The target is lectin MVL from Ahniella affigens.

Target sequence: MRTGLNEGNPESTFKIRVPAGFLSNNDEAQALGPRIAAARQGRFTGKWTTVLPGEMSVVEVELSTKTSGSNTFKTDVLAGPIRSNEEAQKIGPNLAASYGGRFTGQWNTIVVGVMSVIQVEFTF

Starting minibinder sequence: SKREFRRKLRRYQIVFREMRIAFSDGTVSLNEILRAVRALRSKVIGVLKDSDDDDDEEDIEQMEQLLDDILDLEKDVEKELQ

Computed backbone of the complex, before any changes:
Amino acid sequence: MRTGLNEGNPESTFKIRVPAGFLSNNDEAQALGPRIAAARQGRFTGKWTTVLPGEMSVVEVELSTKTSGSNTFKTDVLAGPIRSNEEAQKIGPNLAASYGGRFTGQWNTIVVGVMSVIQVEFTF
Amino acid sequence: SKREFRRKLRRYQIVFREMRIAFSDGTVSLNEILRAVRALRSKVIGVLKDSDDDDDEEDIEQMEQLLDDILDLEKDVEKELQ
């Protein structure tokens, strides 16, 4: 992988080298490169090179960074049966921490007496 | 530092795993998964852009593999939104 002068800028681009199989010539690379890049949600820069003759070439793909607003993810995790909000608030924080996240305080029973979930927020 | 890179790698791997589970289970809206996976992609790209030859090569390879996996999930979520 490569680094560029735009490091840390959310609007900057990032270039990677993607295996393409062996490409015999530039015409083939220009024909196939855009599809290979699109599969990586990127743009083919037009640059490519053979890294193993007869076996492997790589194409250069430019990725753009999209800012999403927050670096968090909330999801429900299995918690076993929970009988009441008091119980959920008691056990939720430690259980969320064991998953590597934070208990939001929200929980729900999916099968009475059998299974509940707690909502965990992951920060990254 | 090598410790900081590894700490971020582990954190991002855990969160990515939860995004994949949520996608598979259908317990989180597809729009929220798409937002979150794109946010994670940005964080991973940022760490890779800051890396250099002093970082552990195996850790860099794992972060690059994570980026590939993130891009695959993003594509799968977009396909389901169609």
């Amino acid at each position: 992988m490569r680094t560029g002068l735009n490091e840390g800028n959310p609007e900057s681009t990032f270039k990677i080298r993607v295996p393409a199989g062996f490409l015999s010539n530039n015409d083939e690379a220009q024909a196939l490169g855009p599809r290979i890049a699109a599969a990586r949600q990127g743009r083919f820069t037009g640059k490519w090179t053979t890294v193993l003759p007869g076996e492997m070439s790589v194409v250069e793909v430019e990725l753009s960074t999209k800012t999403s607003g927050s670096n968090t993810f909330k999801t429900d995790v299995l918690a076993g049966p929970i009988r009441s909000n008091e119980e959920a608030q008691k056990i939720g924080p430690n259980l969320a921490a064991s998953y590597g996240g934070r208990f939001t305080g929200q929980w729900n029973t999916i099968v009475v007496g059998v299974m509940s979930v707690i909502q965990v927020e992951f920060t990254f | 530092s090598k410790r900081e890179f590894r700490r971020k790698l582990r954190r991002y791997q855990i969160v990515f795993r939860e995004m994949r589970i949520a996608f598979s289970d259908g317990t989180v809206s597809l729009n929220e998964i798409l937002r979150a996976v794109r946010a994670l992609r940005s964080k991973v790209i940022g760490v890779l852009k800051d890396s250099d030859d002093d970082d552990d090569e195996e850790d860099i390879e794992q972060m690059e593999q994570l980026l590939d996996d993130i891009l695959d999930l993003e594509k799968d979520v977009e396909k389901e939104l169609q």

All structures and outcomes here come from computation, not from laboratory measurement.

What does R35D/S42N do to the starting binder, the first reference?

Result: The modelled interaction gets weaker. In the reference's second helix, R35 hydrogen-bonds to target S70 and T72, and S42 to the backbone of target K66. The variant cannot be placed reliably. A short, acidic aspartate probably cannot replace arginine's bonds, but the two mutations are not separated.

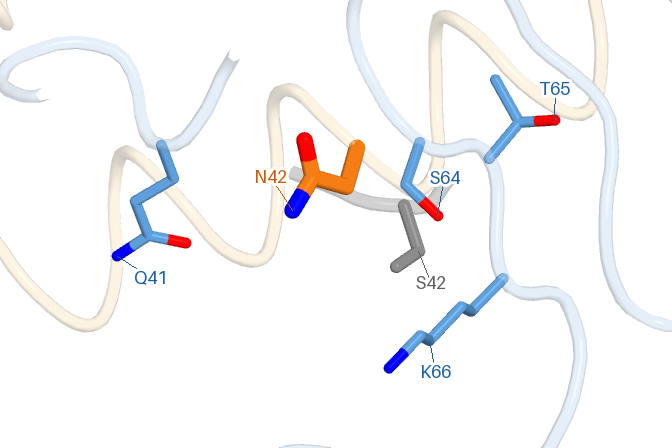
S42N near target Q41, S64, T65 and K66, with the old side chain gray, the new one orange and target residues blue. Dashes in these pictures mark polar contacts in a single prediction; a bond that most other predictions lack is treated as absent in the text.

How does L40F/K43R, also in the second helix, compare?

Result: Predicted affinity is about the same. Both positions still touch target F124, while position 43 loses target N71 and binder V15 loses F124. The larger side chains seem tolerated without adding anything, and the reference stays.

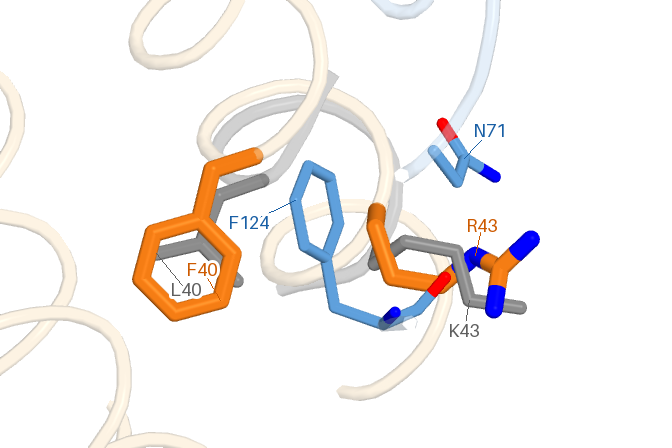
L40F/K43R beside target N71 and F124.

What happens with M19L/A36T?

Result: Computed binding goes down sharply. M19, in the binder's first helix, lies against target F73 and F124, and A36, in the second, meets F73. The variant has no dependable placement. Branched side chains may fit poorly against these rings, though either mutation could be responsible.

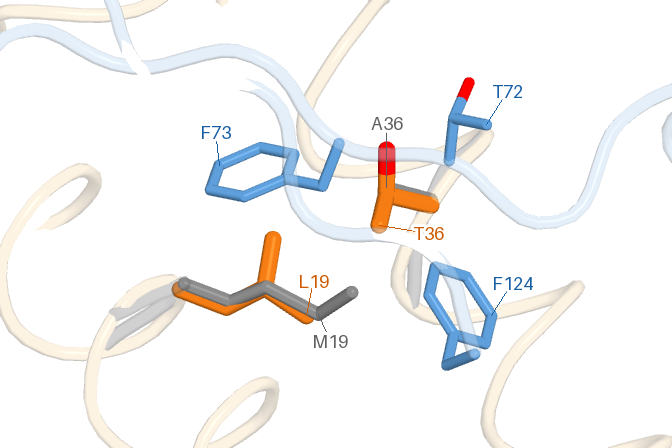
M19L/A36T overlaid on the reference, with target T72, F73 and F124.

What is the effect of E32I in the second helix?

Result: The modelled interface deteriorates greatly, and the binder's position becomes uncertain. Binder E32 only grazes target T72 and F73, so its contacts do not explain so large a change.

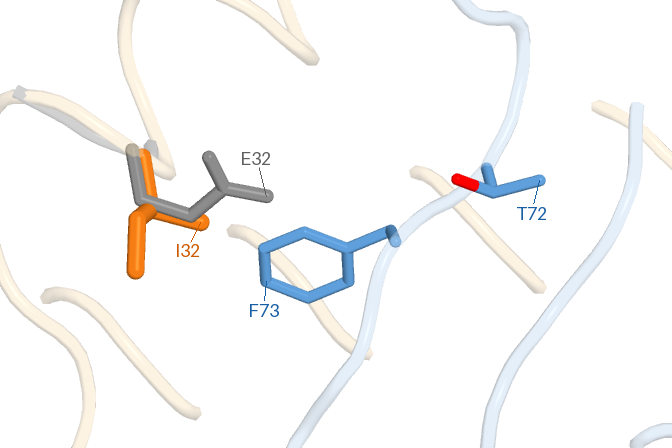
E32I overlaid on the reference, with target T72 and F73.

And A36V by itself?

Result: It is predicted to diminish binding greatly, with no trustworthy model of the complex. Binder A36 rests against target F73, and valine adds two methyl groups close to the helix backbone. There is probably too little room, which would also fit the result for the similarly shaped threonine.

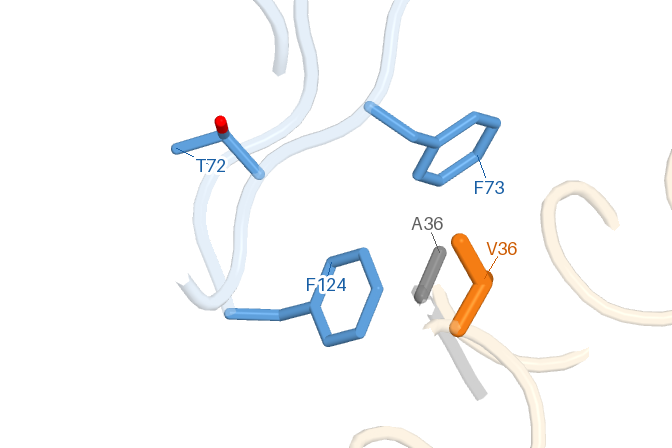
A36V next to target T72, F73 and F124.

How does the second helix respond to A39N/S42L?

Result: Predicted affinity is lower. Binder N39 keeps alanine's contact with target F124 and adds hydrogen bonds to the backbone of target S68 and S70. L42 trades serine's bond to target K66 for contact with S64 and T67. Farther away, binder D72 loses its salt bridge to target R40. Larger residues beside this target loop may shift the binder, offsetting the new bonds.

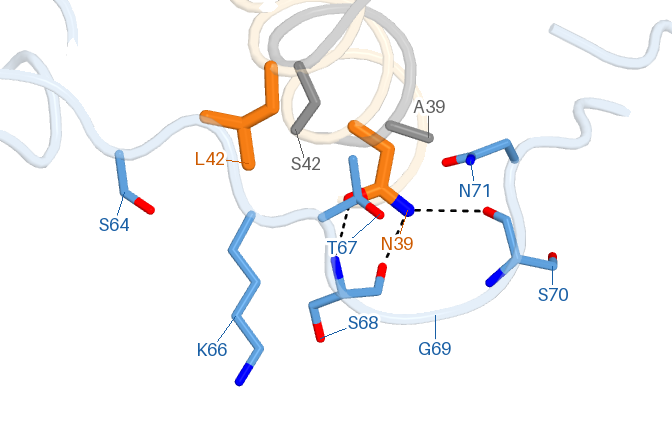
A39N/S42L along target S64 and K66 through N71.

What about E18L/A22L in the first helix?

Result: The modelled interaction gets much weaker, and no reliable arrangement emerges. In the reference, binder E18 touches target F122 and A22 touches F73. Leucine suits aromatic neighbors chemically, so shape may be the difficulty, perhaps crowding at position 22, which is not tested alone.

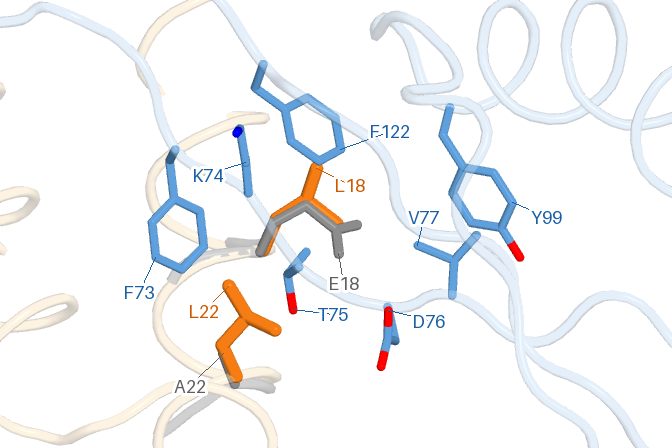
E18L/A22L overlaid on the reference, with target F73 through V77, Y99 and F122.

Where does R35Q/L67F lead?

Result: Computed binding goes down. The variant replaces binder R35, which bonds to target S70 and T72, and enlarges third-helix L67, which lies against target F14. Its placement is uncertain. Both variants lacking R35 fare worse, suggesting that arginine's reach matters, but each carries another mutation.

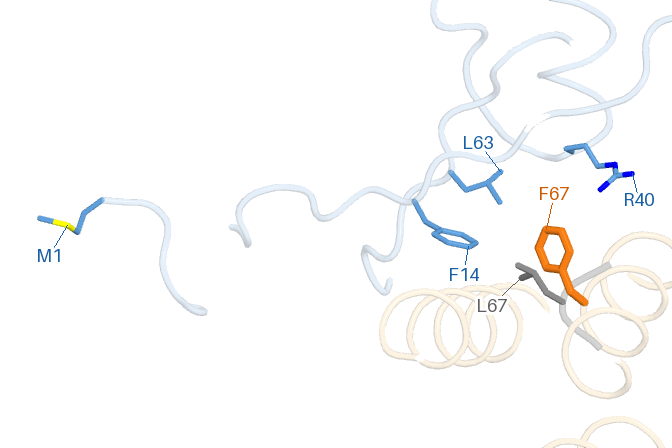
L67F with target M1, F14, R40 and L63.

What does E18F do in the first helix?

Result: The modelled interface improves. Where glutamate touches only target F122, phenylalanine reaches T75, V77, Y99 and F122. Binder I14 also gains target Y99, and V15 gains F73. A broad, uncharged ring probably covers this largely hydrophobic patch better than a carboxylate does. E18F enters the reference.

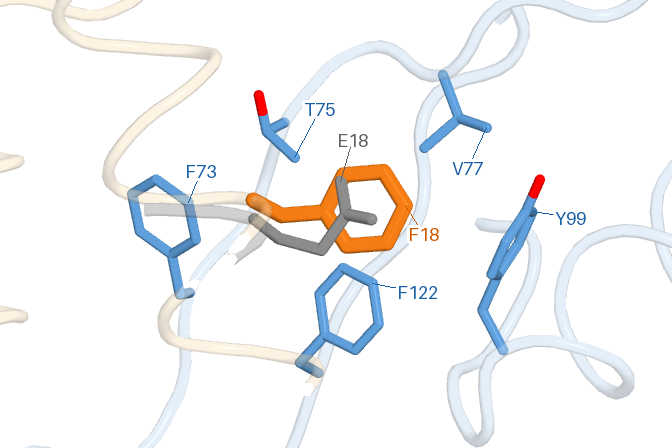
E18F among target F73, T75, V77, Y99 and F122.

How does the charge reversal E74K fare in the third helix?

Result: Predicted affinity is lower. Lysine keeps the contact with target Q41 and adds a hydrogen bond to it, but binder D72 loses its salt bridge to target R40, and binder V28 loses T75. A positive charge near target R40 may be unfavorable enough to outweigh the new bond.

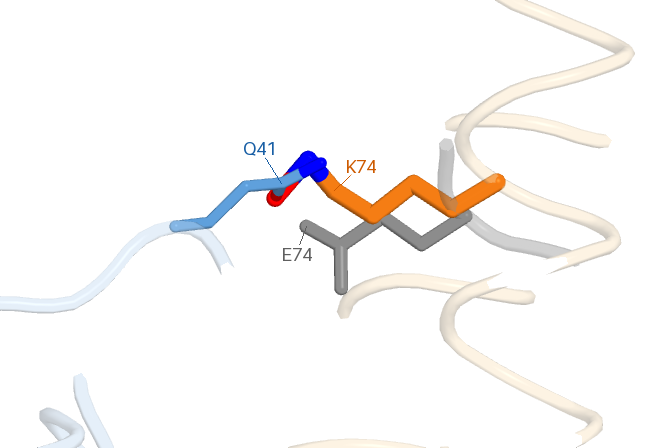
E74K beside target Q41.

What comes of A39G/S42N in the second helix?

Result: The pair is predicted to boost binding. Glycine gives up alanine's firm contact with target F124 and only brushes G69, S70 and F124. Binder N42 bonds to the backbone of target T67, whereas serine bonds to K66. Binder R35 exchanges its earlier bonds to the target backbone for a backbone-to-backbone bond with S70, and binder R41 gains one to the backbone of target S64. Removing a methyl group may let the target loop settle closer, although neither mutation is isolated. Both are carried forward.

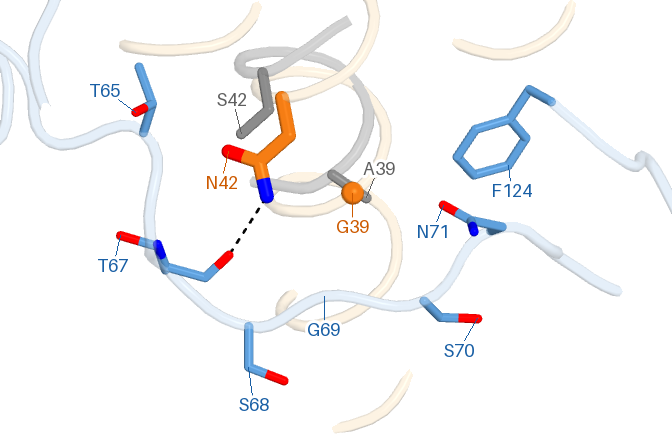
A39G/S42N with target T65, T67 through N71, and F124.

What follows from A36G/K49S in the same helix?

Result: Computed binding is essentially unchanged. Binder G36 has only faint contact with target F73, and S49 largely gives up lysine's contact with target F14 and its bond to the T13 backbone. Binder I33 gains F73, perhaps compensating. Position 36 appears to accept shrinking more readily than growth. The reference stays.

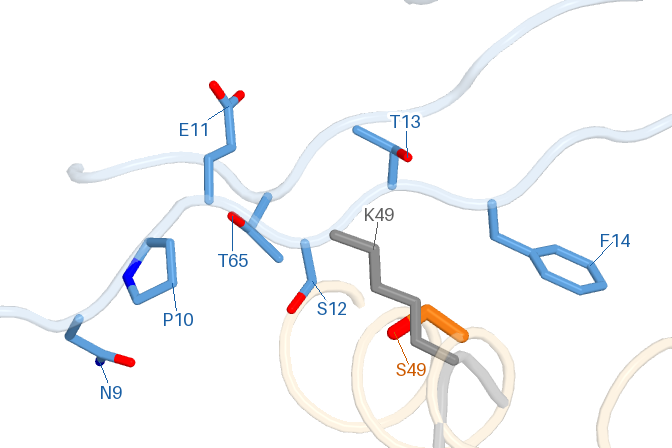
K49S near target N9 through F14 and T65.

What does G39L do at the target loop?

Result: Predicted affinity is far lower. Leucine touches target T67 and F124, but binder R35 reverts to its earlier bonding pattern, binder R41 loses its bond to target S64, and binder L71 loses target R40. The bulk probably wedges the helix away. This fits the earlier results with asparagine and glycine at position 39.

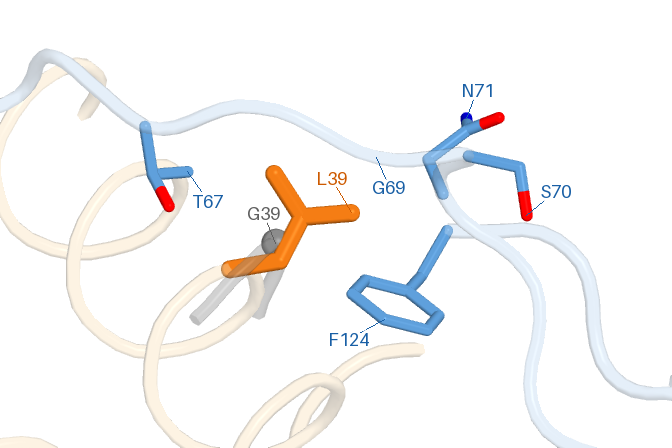
G39L with target T67, G69, S70, N71 and F124.

How does N42S/E78D compare with the reference?

Result: The modelled interaction holds about steady. Binder S42 touches target T67 without asparagine's hydrogen bond, and the bonds from binder R41 and K49 to the target backbone disappear. At third-helix position 78, either acid only skims target Q41. Asparagine thus seems dispensable at 42, hinting that G39 matters more in the earlier pair. Neither mutation is kept.

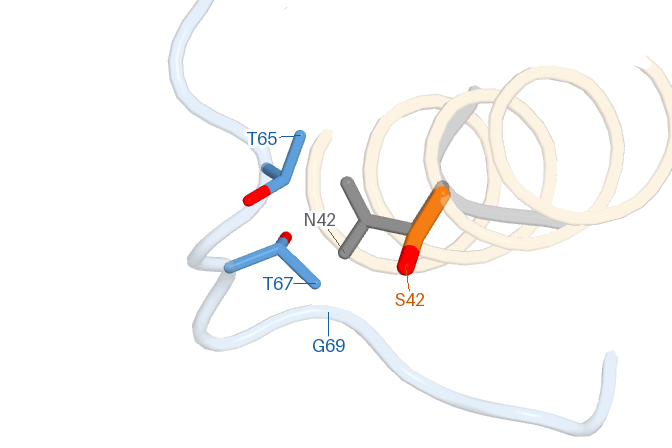
N42S beside target T65, T67 and G69.

What happens in the third helix with D68L/K75M?

Result: The modelled interaction gets stronger. Binder L68 gives up aspartate's salt bridge to target R40 but stays against that residue and reaches I16. M75 keeps lysine's contact with target A39 and adds Q41. Binder L67 also gains target I16 and L63. Nonpolar side chains plausibly seat this helix better, and losing lysine may ease repulsion from target R40. The pair joins the reference, with the credit undivided.

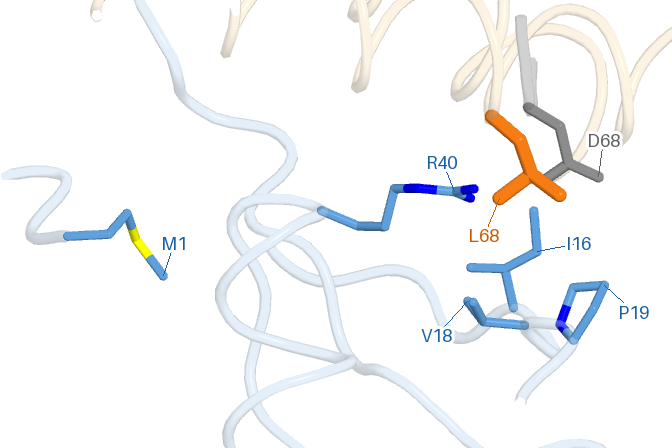
D68L with target M1, I16, V18, P19 and R40.

What is the outcome of F18L/N42S?

Result: The modelled interface deteriorates. Binder L18 retains target T75, V77 and F122 but no longer reaches Y99, and binder Y12 and A22 lose target F124 and F73, respectively. S42 bonds to target K66 and S68 in place of T67. Since N42S appears in an earlier neutral variant, losing the ring is the likelier cause.

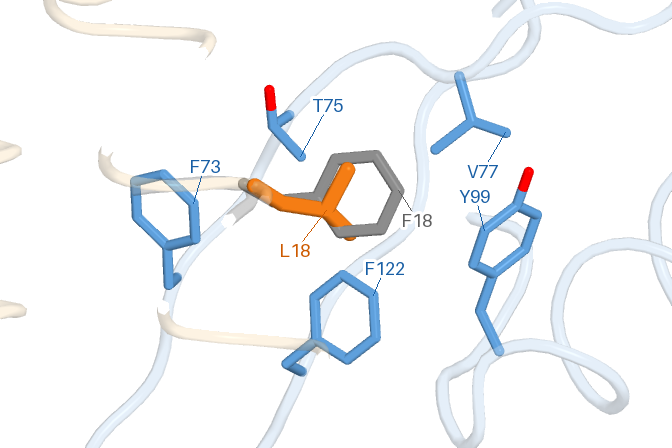
F18L among target F73, T75, V77, Y99 and F122.

How does E78R, in the third helix, affect the complex?

Result: Computed binding goes up. In the current reference, glutamate hydrogen-bonds to target Q41, while arginine lies against it without that bond. In the second helix, N42 gains a bond to target T65, and K43 gains contact with S68 and a bond to the G69 backbone, although binder A22, R35 and R38 lose contacts. The local change does not explain the gain, which may reflect a small shift of the whole binder. E78R is carried forward.

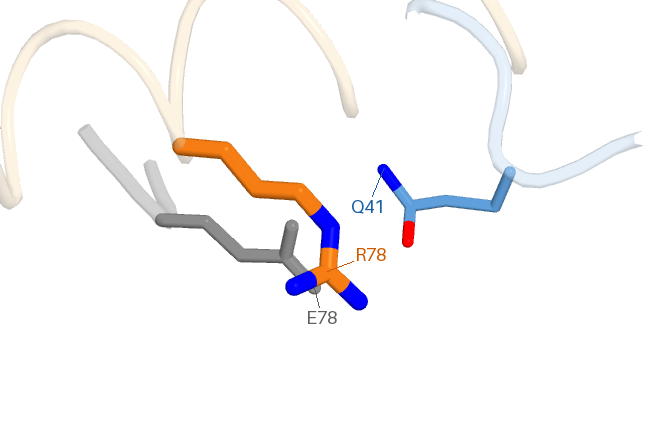
E78R beside target Q41.

What does F18I do on its own?

Result: The modelled interaction gets weaker. Isoleucine keeps target Y99 and F122 but loses T75 and V77, and binder I14 loses Y99. New contacts from binder A22 and I33 to target F73 do not make up the difference. Like leucine, isoleucine seems too small to span the patch that phenylalanine covers.

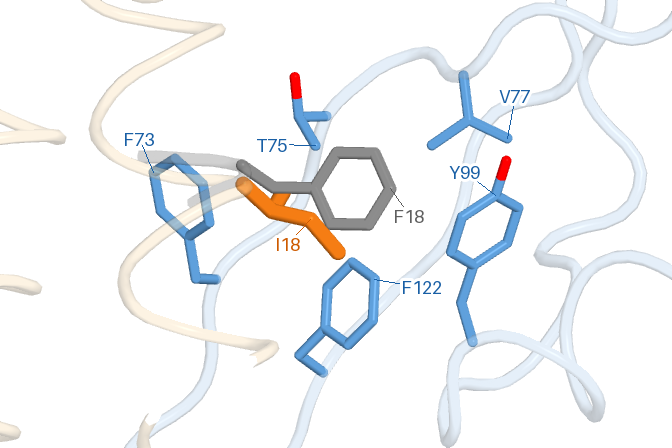
F18I among target F73, T75, V77, Y99 and F122.

And L68V/L71F in the third helix?

Result: This pair is predicted to diminish binding greatly. Binder L68 now rests against target I16, V18 and P19, whereas valine makes no lasting contact. F71 touches target R40 and L63, just as leucine does. Binder L67 loses target F14, and K49 loses its bond to T13. Valine's shorter reach is a likely cause, though the larger ring may also displace the helix. The reference stays.

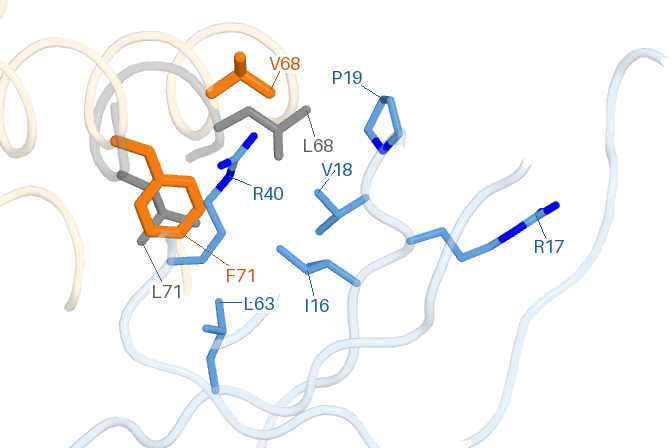
L68V/L71F with target I16 through P19, R40 and L63.

The best design overall carries E18F/A39G/S42N/D68L/K75M/E78R. Its predicted binding is far stronger than that of the starting design, and its interface is modelled with confidence.

Final sequence: SKREFRRKLRRYQIVFRFMRIAFSDGTVSLNEILRAVRGLRNKVIGVLKDSDDDDDEEDIEQMEQLLLDILDLEMDVRKELQ

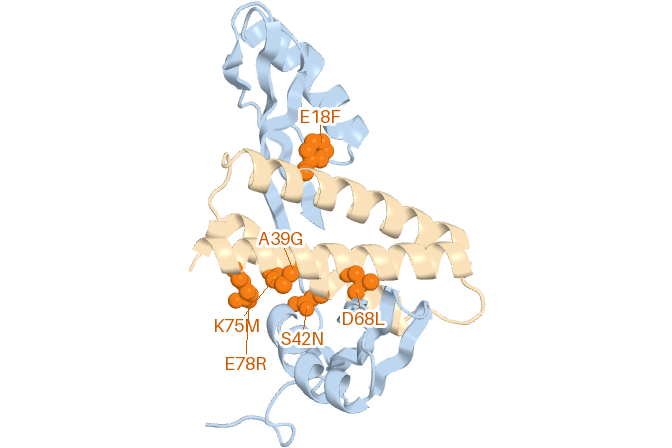
The final complex, with the target pale blue, the binder pale orange and side chains that differ from the start as orange spheres.

For this target, the predictions favor broad hydrophobic coverage of two surfaces. On one, binder F18 spans target T75, V77, Y99 and F122, and an aromatic ring does better there than the acidic or aliphatic alternatives tried. Binder V15, M19, V28, A36 and L40 cover the adjoining target F73, F122 and F124. On the other, binder I45, L48, L67, L68 and L71 meet the patch around target F14, I16, V18, P19 and L63, with leucines at 68 and 71 preferred to the valine and phenylalanine pair.

The models also favor very small side chains at two points on the second helix: alanine or glycine at 36, and glycine at 39. Nearby, polar binder residues R41, N42 and K43 bond to the target stretch from S64 to G69, and serine also seems acceptable at 42. Around target A39, R40 and Q41, the favored combination is binder D72 for the salt bridge, with M75 and R78 alongside.

The predictions argue against branching at 36, bulk at 39, isoleucine at 32 and lysine at 74. Less certainly, because they are tested only in pairs, they also discourage replacing M19 or R35 and enlarging A22.